The starting design is a nanobody against a transcriptional regulator from Hyphomicrobiales, and it sits mainly on a target loop and the helix just before it. Structures and outcomes throughout are computed, and none comes from an experiment.

Target sequence: MNRFEFIDRTHINPQTLEVWLQEEWLLPNAASTDMEFSDIDVARAALILDLKERLGVNDEGVGVILHLVDQVHGLRQFAASLMSTTSDEAIGKVGSSQL

Starting nanobody: QVQLQESGGGLVQPGGSLRLSCAASGFTSSAYYMRWYRQAPGEEREFVAFISSKGRRINYADSVKGRFTISRDNGKNTLYLQMNSLKPEDTAVYFCVATSLKGNPSWGQGTQVTVSS

Computed backbone of the complex, before any changes:
Amino acid sequence: MNRFEFIDRTHINPQTLEVWLQEEWLLPNAASTDMEFSDIDVARAALILDLKERLGVNDEGVGVILHLVDQVHGLRQFAASLMSTTSDEAIGKVGSSQL
Amino acid sequence: QVQLQESGGGLVQPGGSLRLSCAASGFTSSAYYMRWYRQAPGEEREFVAFISSKGRRINYADSVKGRFTISRDNGKNTLYLQMNSLKPEDTAVYFCVATSLKGNPSWGQGTQVTVSS
């Protein structure tokens, strides 16, 4: 979705988005030269709002939390990669062998 | 009014290396996302690499990961692409792209990279 649609979906003002982009709390799609965002970015914006507005987390705390969230996503992708490799072997080979 | 000038392209043998540079001028702010794109004859422009304004976030296309390294020198307003282990498939015109935080992209004119024996 473009910048306008993203602001509409998240209900953040344009100045807030610019600050979050400058802090690199949000990043646009790497492969698009247009300012494009996804539903993952909408969820991340909702998290930032929740941390700041409902939980009262300061900017330093938001930065730490987002860093940790990124580390969790990286570990989950690594684990999923290992599971996908194991699953492919199990499905193709084990099913045939157990006849 | 942002202007981008790529340089460092040329002819290289497979397995060789090249370093592309992109000199940026006319910026009124230091906050820009920088990208490399490439276009082979008869093909669509293809994403190669991304670096965030502060250089803390970097992404690569799968086809170049592990062989290419994007970097930037914000003191010189210059973007770099180190290309190692070059393949014939890497033959293309390489474009530097700068995107402001407001989403306005600016494109360079491109530099030709040819990988051939």
């Amino acid at each position: 979705m473009n910048r306008f649609e993203f602001i509409d979906r998240t209900h953040i003002n344009p100045q807030t988005l610019e600050v979050w982009l400058q802090e690199e709390w949000l990043l646009p799609n790497a492969a698009s030269t247009d300012m494009e965002f996804s539903d993952i970015d909408v969820a991340r914006a909702a998290l930032i709002l929740d941390l700041k507005e409902r939980l009262g987390v300061n900017d330093e705390g938001v930065g730490v939390i987002l860093h940790l969230v990124d580390q969790v996503h990286g570990l989950r992708q690594f684990a999923a990669s290992l599971m996908s490799t194991t699953s492919d072997e199990a499905i193709g080979k084990v099913g045939s062998s157990q006849l | 009014q942002v202007q981008l000038q790529e340089s460092g392209g040329g002819l290289v043998q497979p397995g060789g290396s090249l370093r592309l540079s992109c000199a940026a001028s006319g910026f009124t702010s230091s906050a820009y996302y920088m990208r490399w794109y490439r276009q082979a004859p008869g093909e669509e422009r293809e994403f190669v690499a991304f670096i965030s304004s502060k250089g803390r976030r970097i992404n690569y296309a799968d086809s170049v990961k592990g062989r290419f390294t994007i970097s930037r020198d914000n003191g010189k307003n210059t973007l770099y692409l180190q290309m190692n282990s070059l393949k014939p498939e890497d033959t293309a015109v390489y474009f530097c792209v700068a995107t402001s935080l407001k989403g306005n992209p600016s494109w360079g004119q491109g530099t030709q990279v040819t990988v051939s024996s």

Numbering is sequential along each chain, without an antibody scheme. The binder's Arg35 and Tyr37 hydrogen-bond to the target backbone between Asn29 and Ser32, while its Tyr33 lies against target Leu27 and Pro28. Binder Phe47, Phe50 and Asn59 surround target Ala30. CDR2 gathers around target Glu24, and CDR3 stretches from target Thr33 to the helix bearing Glu18, Leu21 and Gln22.

Each step makes one or more replacements in the best design so far, called the parent, and is compared with it.

## Step 1: K54Y/R57I

K54Y/R57I is expected to be a much weaker binder. In the parent, Lys54 rests on target Glu24 and hydrogen-bonds to it through its backbone, while Arg57 forms a salt bridge with target Asp70. The variant cannot be placed reliably. Removing positive charge beside these acidic residues may be costly, but the two effects cannot be separated.

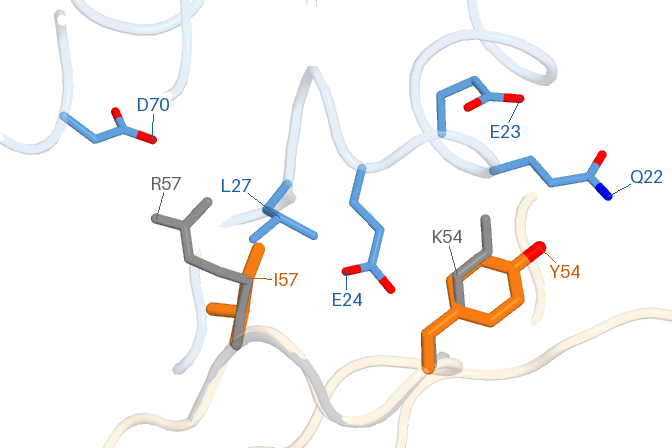
K54Y/R57I laid onto the parent's pose near target Glu24, Leu27 and Asp70, with old side chains gray, new ones orange and target residues blue. Throughout, dashed lines are the polar contacts of just the one model drawn; the text goes by what most predictions agree on, which may be fewer bonds.

## Step 2: Y33I/R35N

With Y33I/R35N, the nanobody is expected to bind far more weakly, and no dependable pose emerges. Isoleucine lacks the flat ring that covers target Leu27 and Pro28, and asparagine may be too short to reach the loop backbone as Arg35 does. Either loss could be responsible.

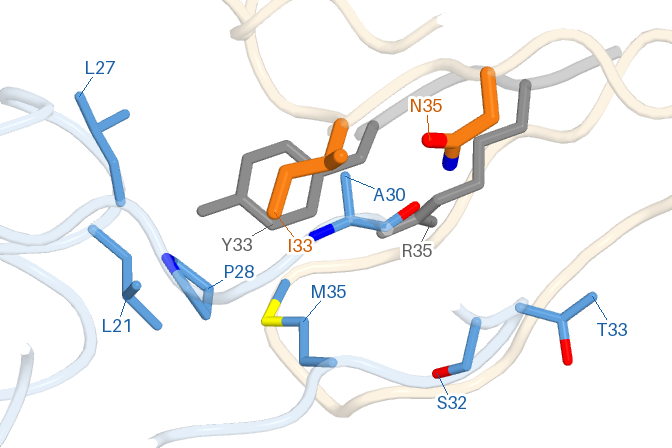
Y33I/R35N beside target Leu27, Pro28, Ala30, Ser32 and Thr33.

## Step 3: K54R/K102A

K54R/K102A is expected to be a weaker binder. Arg54 keeps the contacts with target Glu24, adding a salt bridge to Glu23 and a hydrogen bond to the Gln22 backbone. However, Ala102 gives up the salt bridge to target Glu18, and binder Arg56 loses its own to Glu24. New contacts at one position evidently need not improve the whole design.

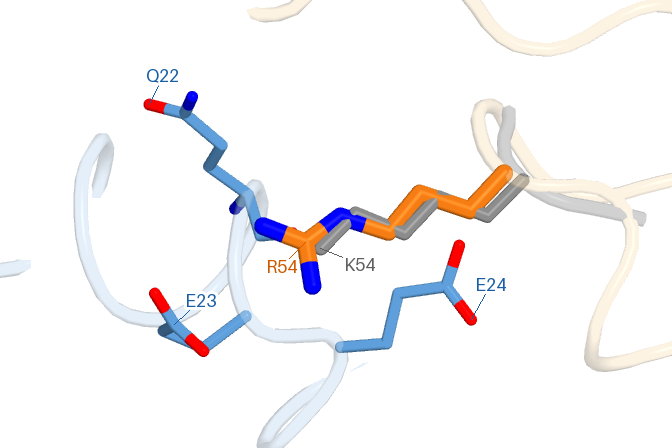
K54R with target Gln22, Glu23 and Glu24.

## Step 4: S53P/R57Y

S53P/R57Y is expected to be a stronger binder and becomes the parent. Arg57 pairs with target Asp70 but also lies near the like-charged target Arg44. Tyr57 removes that charge, hydrogen-bonds to Asp70 and lies against both Glu24 and Leu27. Pro53, like the serine, only grazes Glu24, though it may stiffen CDR2. Either could contribute to the gain, which comes despite lost salt bridges from binder Arg56 and Lys102.

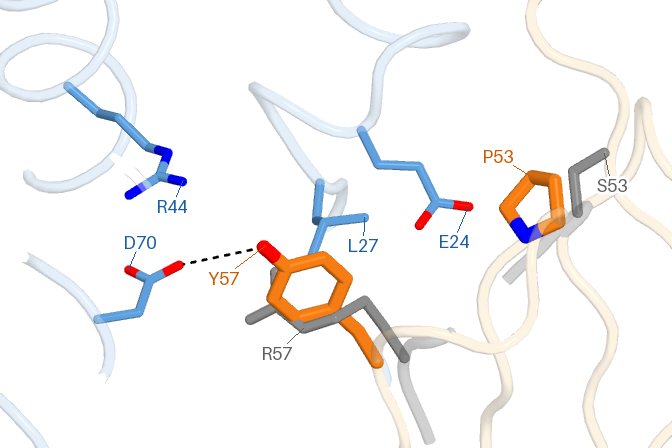
S53P/R57Y with target Glu24, Leu27, Arg44 and Asp70.

## Step 5: R35S/S52R

A much weaker binder is expected from R35S/S52R, which has no trustworthy pose. Serine at 35 probably cannot span the gap to the target backbone at Asn29, Ala30 and Ser32. Arginine at 52 could in principle pair with target Glu24, but may be too large for a site where a small serine already makes a hydrogen bond.

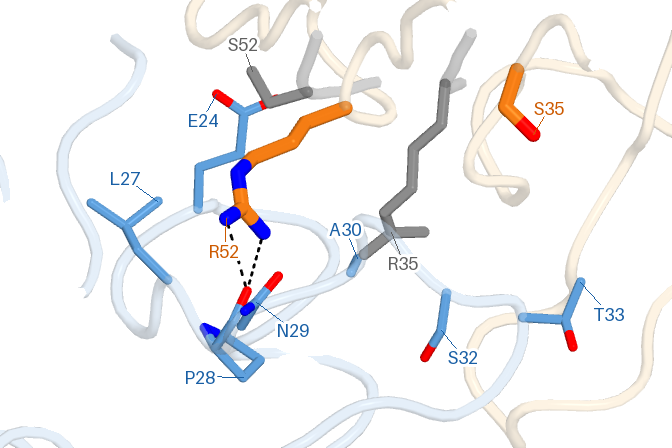
R35S/S52R beside target Glu24 and the stretch from Leu27 to Thr33.

## Step 6: R35H/P105A

R35H/P105A is expected to bind about as well as the parent, which stays. His35 retains hydrogen bonds to the backbone of target Ala30 and Ser32, losing the one to Asn29, and still touches Thr33. Ala105, like the proline, is marginal to the interface, and binder Lys102 regains its salt bridge with target Glu18. Position 35 appears to accept another sizeable hydrogen-bond donor.

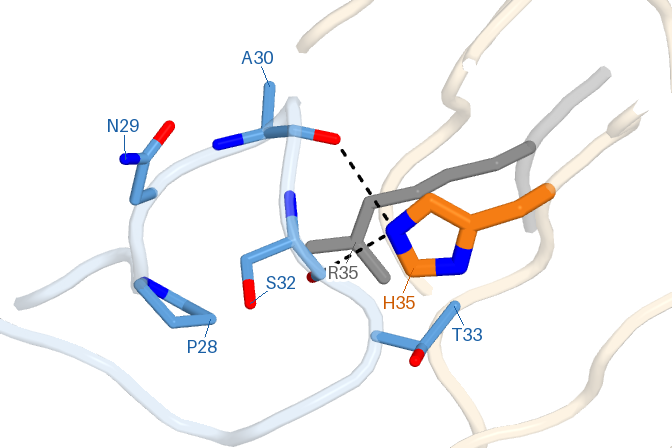
R35H with target Asn29, Ala30, Ser32 and Thr33.

## Step 7: R35L/R56K

For R35L/R56K, the expectation is a far weaker binder, without a reliable pose. Lysine preserves the charge at 56, where the parent only brushes target Glu23 and Glu24. Leucine is the likelier cause, since its side chain cannot donate hydrogen bonds to the target's loop backbone.

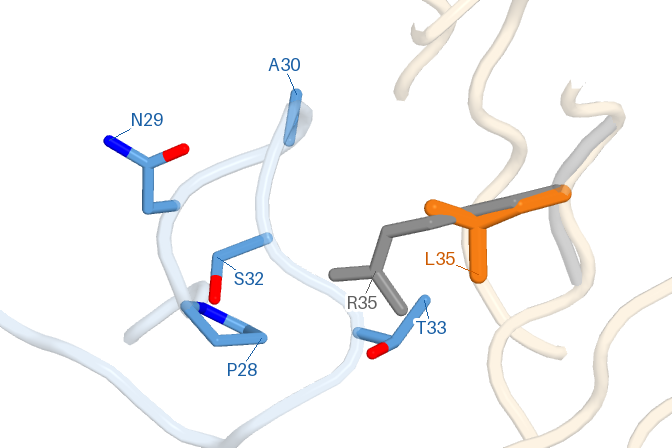
R35L laid onto the parent's pose beside target Asn29, Ala30, Ser32 and Thr33.

## Step 8: R56S/T99G

R56S/T99G is expected to be a much weaker binder. Thr99 hydrogen-bonds to the backbone of target Thr33, and glycine both removes its side chain and may loosen CDR3. Ser56 takes away a positive charge near target Glu23 and Glu24, although direct contact there is slight. With no credible pose for the variant, the cause stays open.

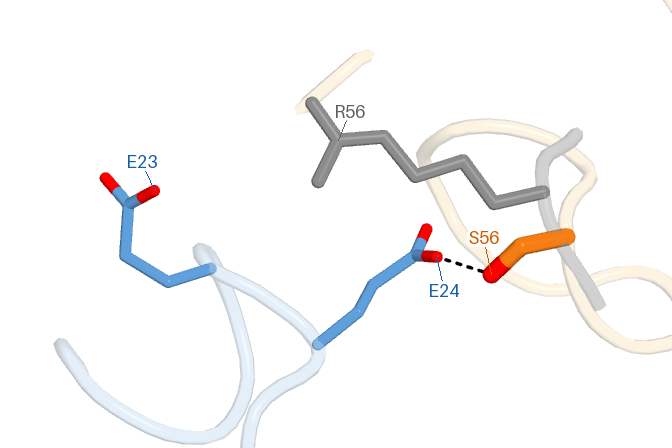
R56S near target Glu23 and Glu24.

## Step 9: T99Q

T99Q alone is expected to leave binding essentially unchanged and is not carried forward. Glutamine preserves the hydrogen bond to the backbone of target Thr33 and also leans on that residue. Binder Val97 and Trp107 lose their contact with Thr33, so the longer side chain seems to trade one set of contacts for another.

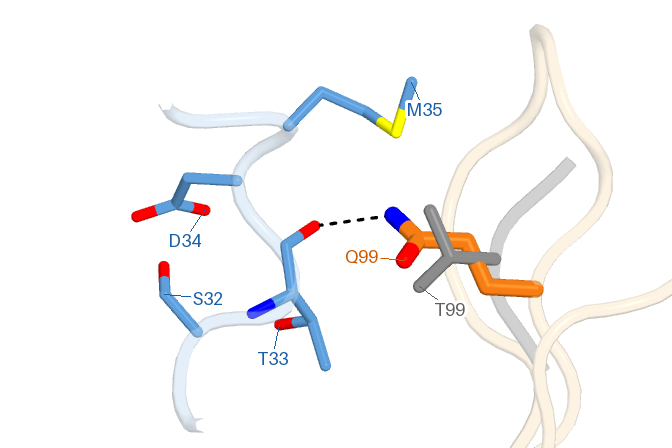
T99Q with target Ser32, Thr33, Asp34 and Met35.

## Step 10: Y33M/S52Y

The Y33M/S52Y variant is expected to be a far weaker binder. Met33 leaves target Pro28 for Ala30 and Met35. Tyr52 takes over Pro28, hydrogen-bonding to its backbone, but loses serine's hydrogen bond to target Glu24. Binder Arg35, Phe47 and Tyr57 also give up contacts with target Asn29, Ala30 and Glu24, respectively. Together the replacements appear to disturb the fit across the loop.

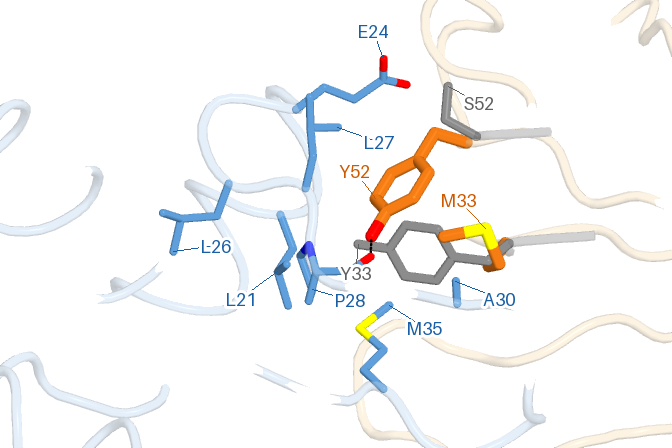
Y33M/S52Y among target Glu24, Leu27, Pro28, Ala30 and Met35.

## Step 11: Y33F

Y33F is expected to be a stronger binder, and it is the new parent. Without the hydroxyl, the ring stays on target Pro28 and also reaches Leu21, suggesting that this greasy patch prefers a wholly nonpolar ring. Binder Ser52 and Pro53 settle against target Glu24, and the salt bridge from Lys102 to target Glu18 returns.

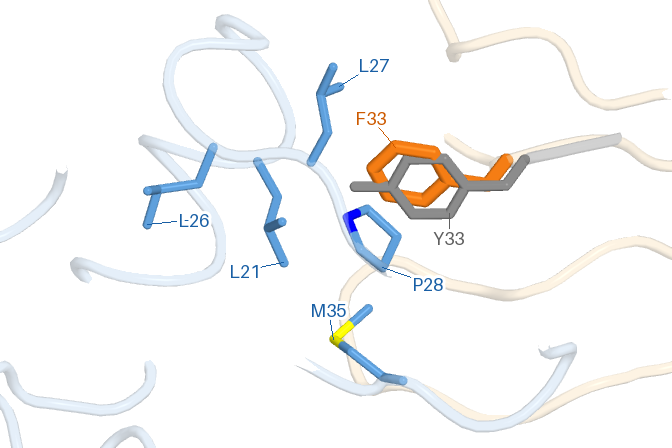
Y33F with target Leu21, Leu27, Pro28 and Met35.

## Step 12: F33S/S100Y

F33S/S100Y is expected to bind much more weakly, and its position on the target is uncertain. Serine is too small and polar to cover target Leu21 and Pro28 as Phe33 does. Tyr100 adds bulk where the parent scarcely meets target Met35, which could be a further cost.

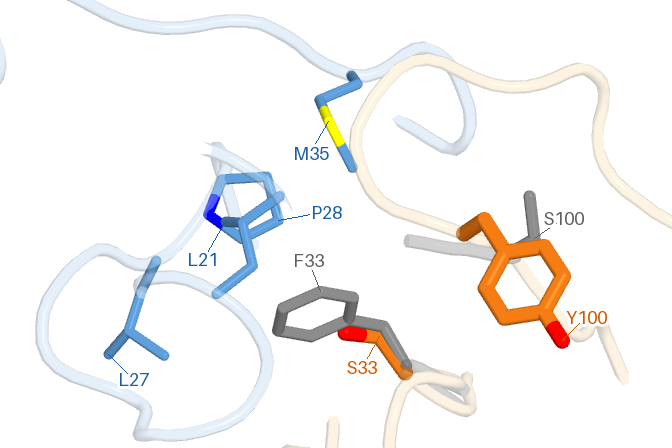
F33S/S100Y laid onto the parent's pose near target Leu21, Pro28 and Met35.

## Step 13: R35L/R56S

R35L/R56S is expected to be a far weaker binder, with no dependable placement. Arg56 rests against target Glu24 in this parent, so shortening it may matter. Leu35 again removes the donor facing the target backbone at Asn29, Ala30 and Ser32. The same result with different partner replacements strengthens the suspicion that leucine is unsuitable here.

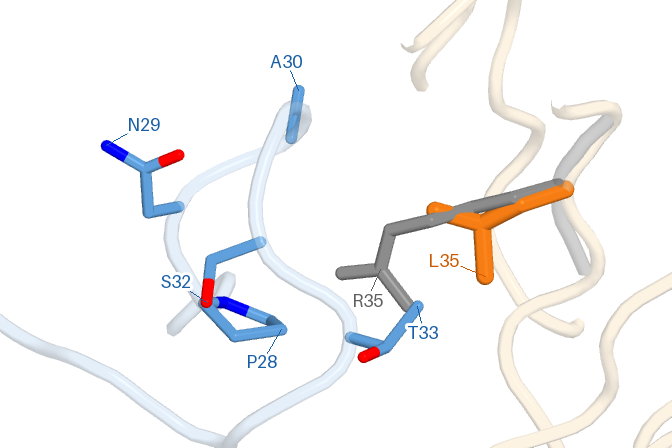
R35L laid onto the parent's pose by target Asn29, Ala30, Ser32 and Thr33.

## Step 14: T28D/F33N

From T28D/F33N, a much weaker binder is expected. Binder position 28 has no lasting target contact as either threonine or aspartate. Asn33 loses target Leu21 and only skims Pro28, so the missing nonpolar ring is the more plausible explanation, though an indirect effect of Asp28 remains possible.

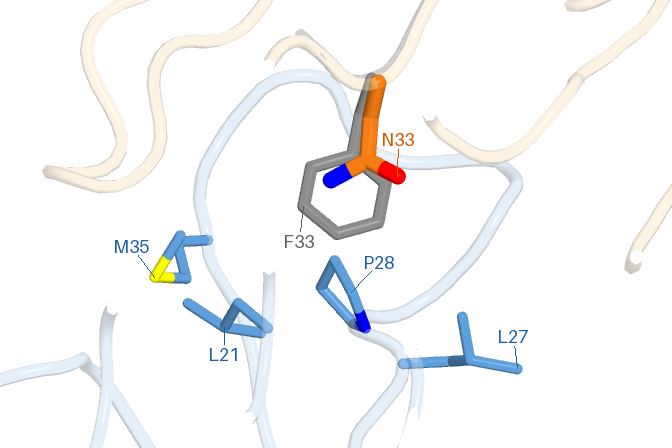
F33N with target Leu21, Leu27, Pro28 and Met35.

## Step 15: F50Y

F50Y is expected to be a weaker binder. Both rings sit against target Ala30, and binder Arg35 even gains contact with target Ser32, so the contacts do not explain the decline. One possibility is that the added hydroxyl is partly buried without a hydrogen-bond partner.

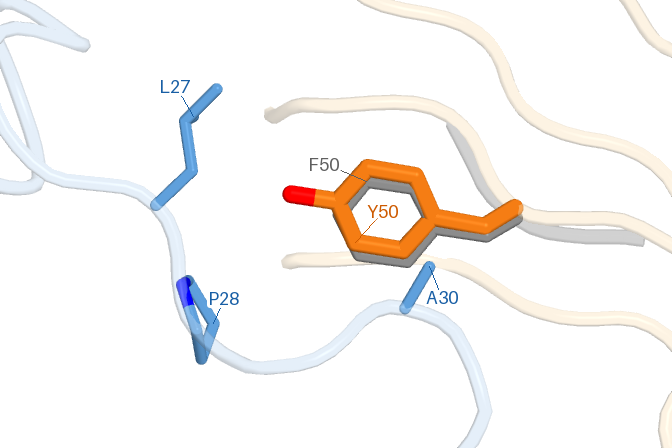
F50Y beside target Leu27, Pro28 and Ala30.

## Step 16: S29F/T99Q

S29F/T99Q is expected to be a stronger binder, and both replacements are kept. Gln99 holds the hydrogen bond to the backbone of target Thr33 and now reaches Met35, while binder Val97 and Trp107 lose their packing against Thr33. Neither serine nor phenylalanine at 29 makes steady target contact. Since T99Q alone was neutral in an earlier parent, Phe29 may help indirectly by shaping CDR1, or Gln99 may fit better alongside Phe33.

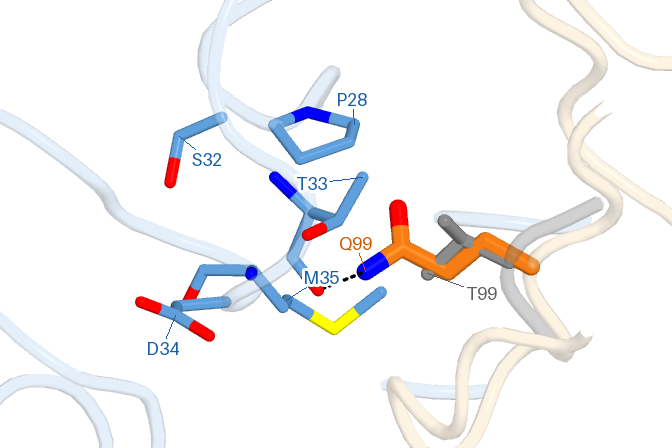
T99Q with target Pro28, Thr33, Asp34 and Met35.

## Step 17: V97N

With V97N, binding is expected to stay about the same, and the parent is retained. Valine and asparagine both make only glancing contact with target Thr33. Binder Trp107 gains contact with Thr33 as Pro105 loses it, and Arg35 picks up target Ala30. This peripheral position appears to tolerate a polar side chain.

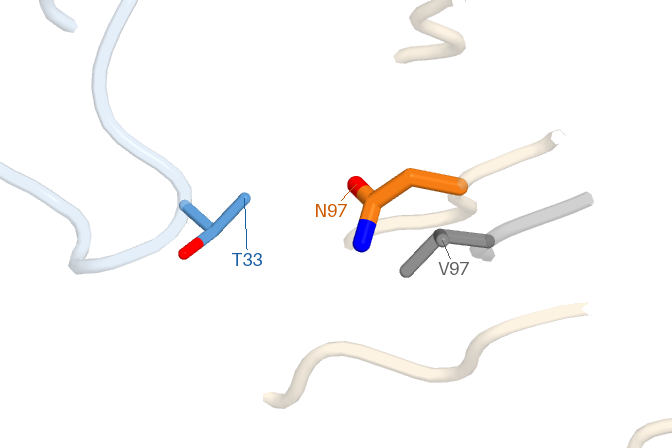
V97N next to target Thr33.

## The resulting design and the target's preferences

The best design is the one from step 16, carrying S29F/Y33F/S53P/R57Y/T99Q. It has a confidently modelled interface and is expected to be a much stronger binder than the start.

Final nanobody: QVQLQESGGGLVQPGGSLRLSCAASGFTFSAYFMRWYRQAPGEEREFVAFISPKGRYINYADSVKGRFTISRDNGKNTLYLQMNSLKPEDTAVYFCVAQSLKGNPSWGQGTQVTVSS

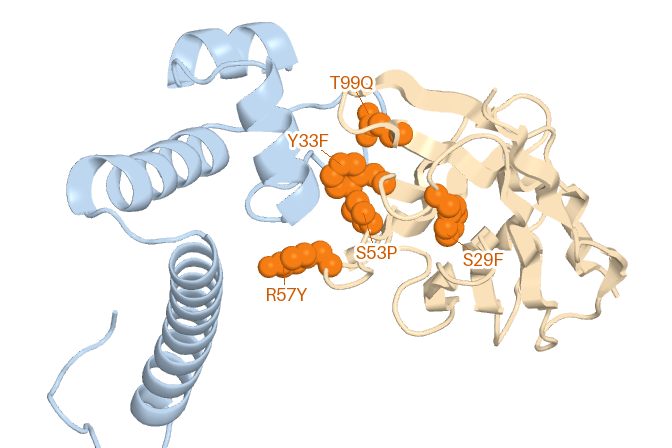
The final complex, with the target pale blue, the binder pale orange and side chains that differ from the start as orange spheres.

The predictions favor nonpolar rings beside hydrogen-bond donors that reach the target's loop backbone. Binder position 33 does best as phenylalanine, covering target Leu21, Pro28 and Met35. Position 35 appears to need a sizeable donor, arginine or histidine, for the backbone around target Ala30 and Ser32. Position 50 prefers phenylalanine to tyrosine against Ala30, and position 99 bonds to the Thr33 backbone as either threonine or glutamine. Binder Tyr37 and Phe47 also hold this loop, but were never varied.

Around target Glu23 and Glu24, the favored arrangement is a small Ser52 and Pro53, with positive Lys54 and Arg56. Neutral Tyr57 covers target Glu24 and Leu27 without placing a positive charge near Arg44. On the target helix, binder Leu101 covers Leu21 and Gln22, while Lys102 pairs with Glu18.

The predictions argue against nonaromatic residues at 33, short or nonpolar ones at 35, bulky ones at 52 and glycine at 99. These warnings all come from paired replacements, so they are less certain than the preferences for phenylalanine over tyrosine at 33 and 50, each tested alone.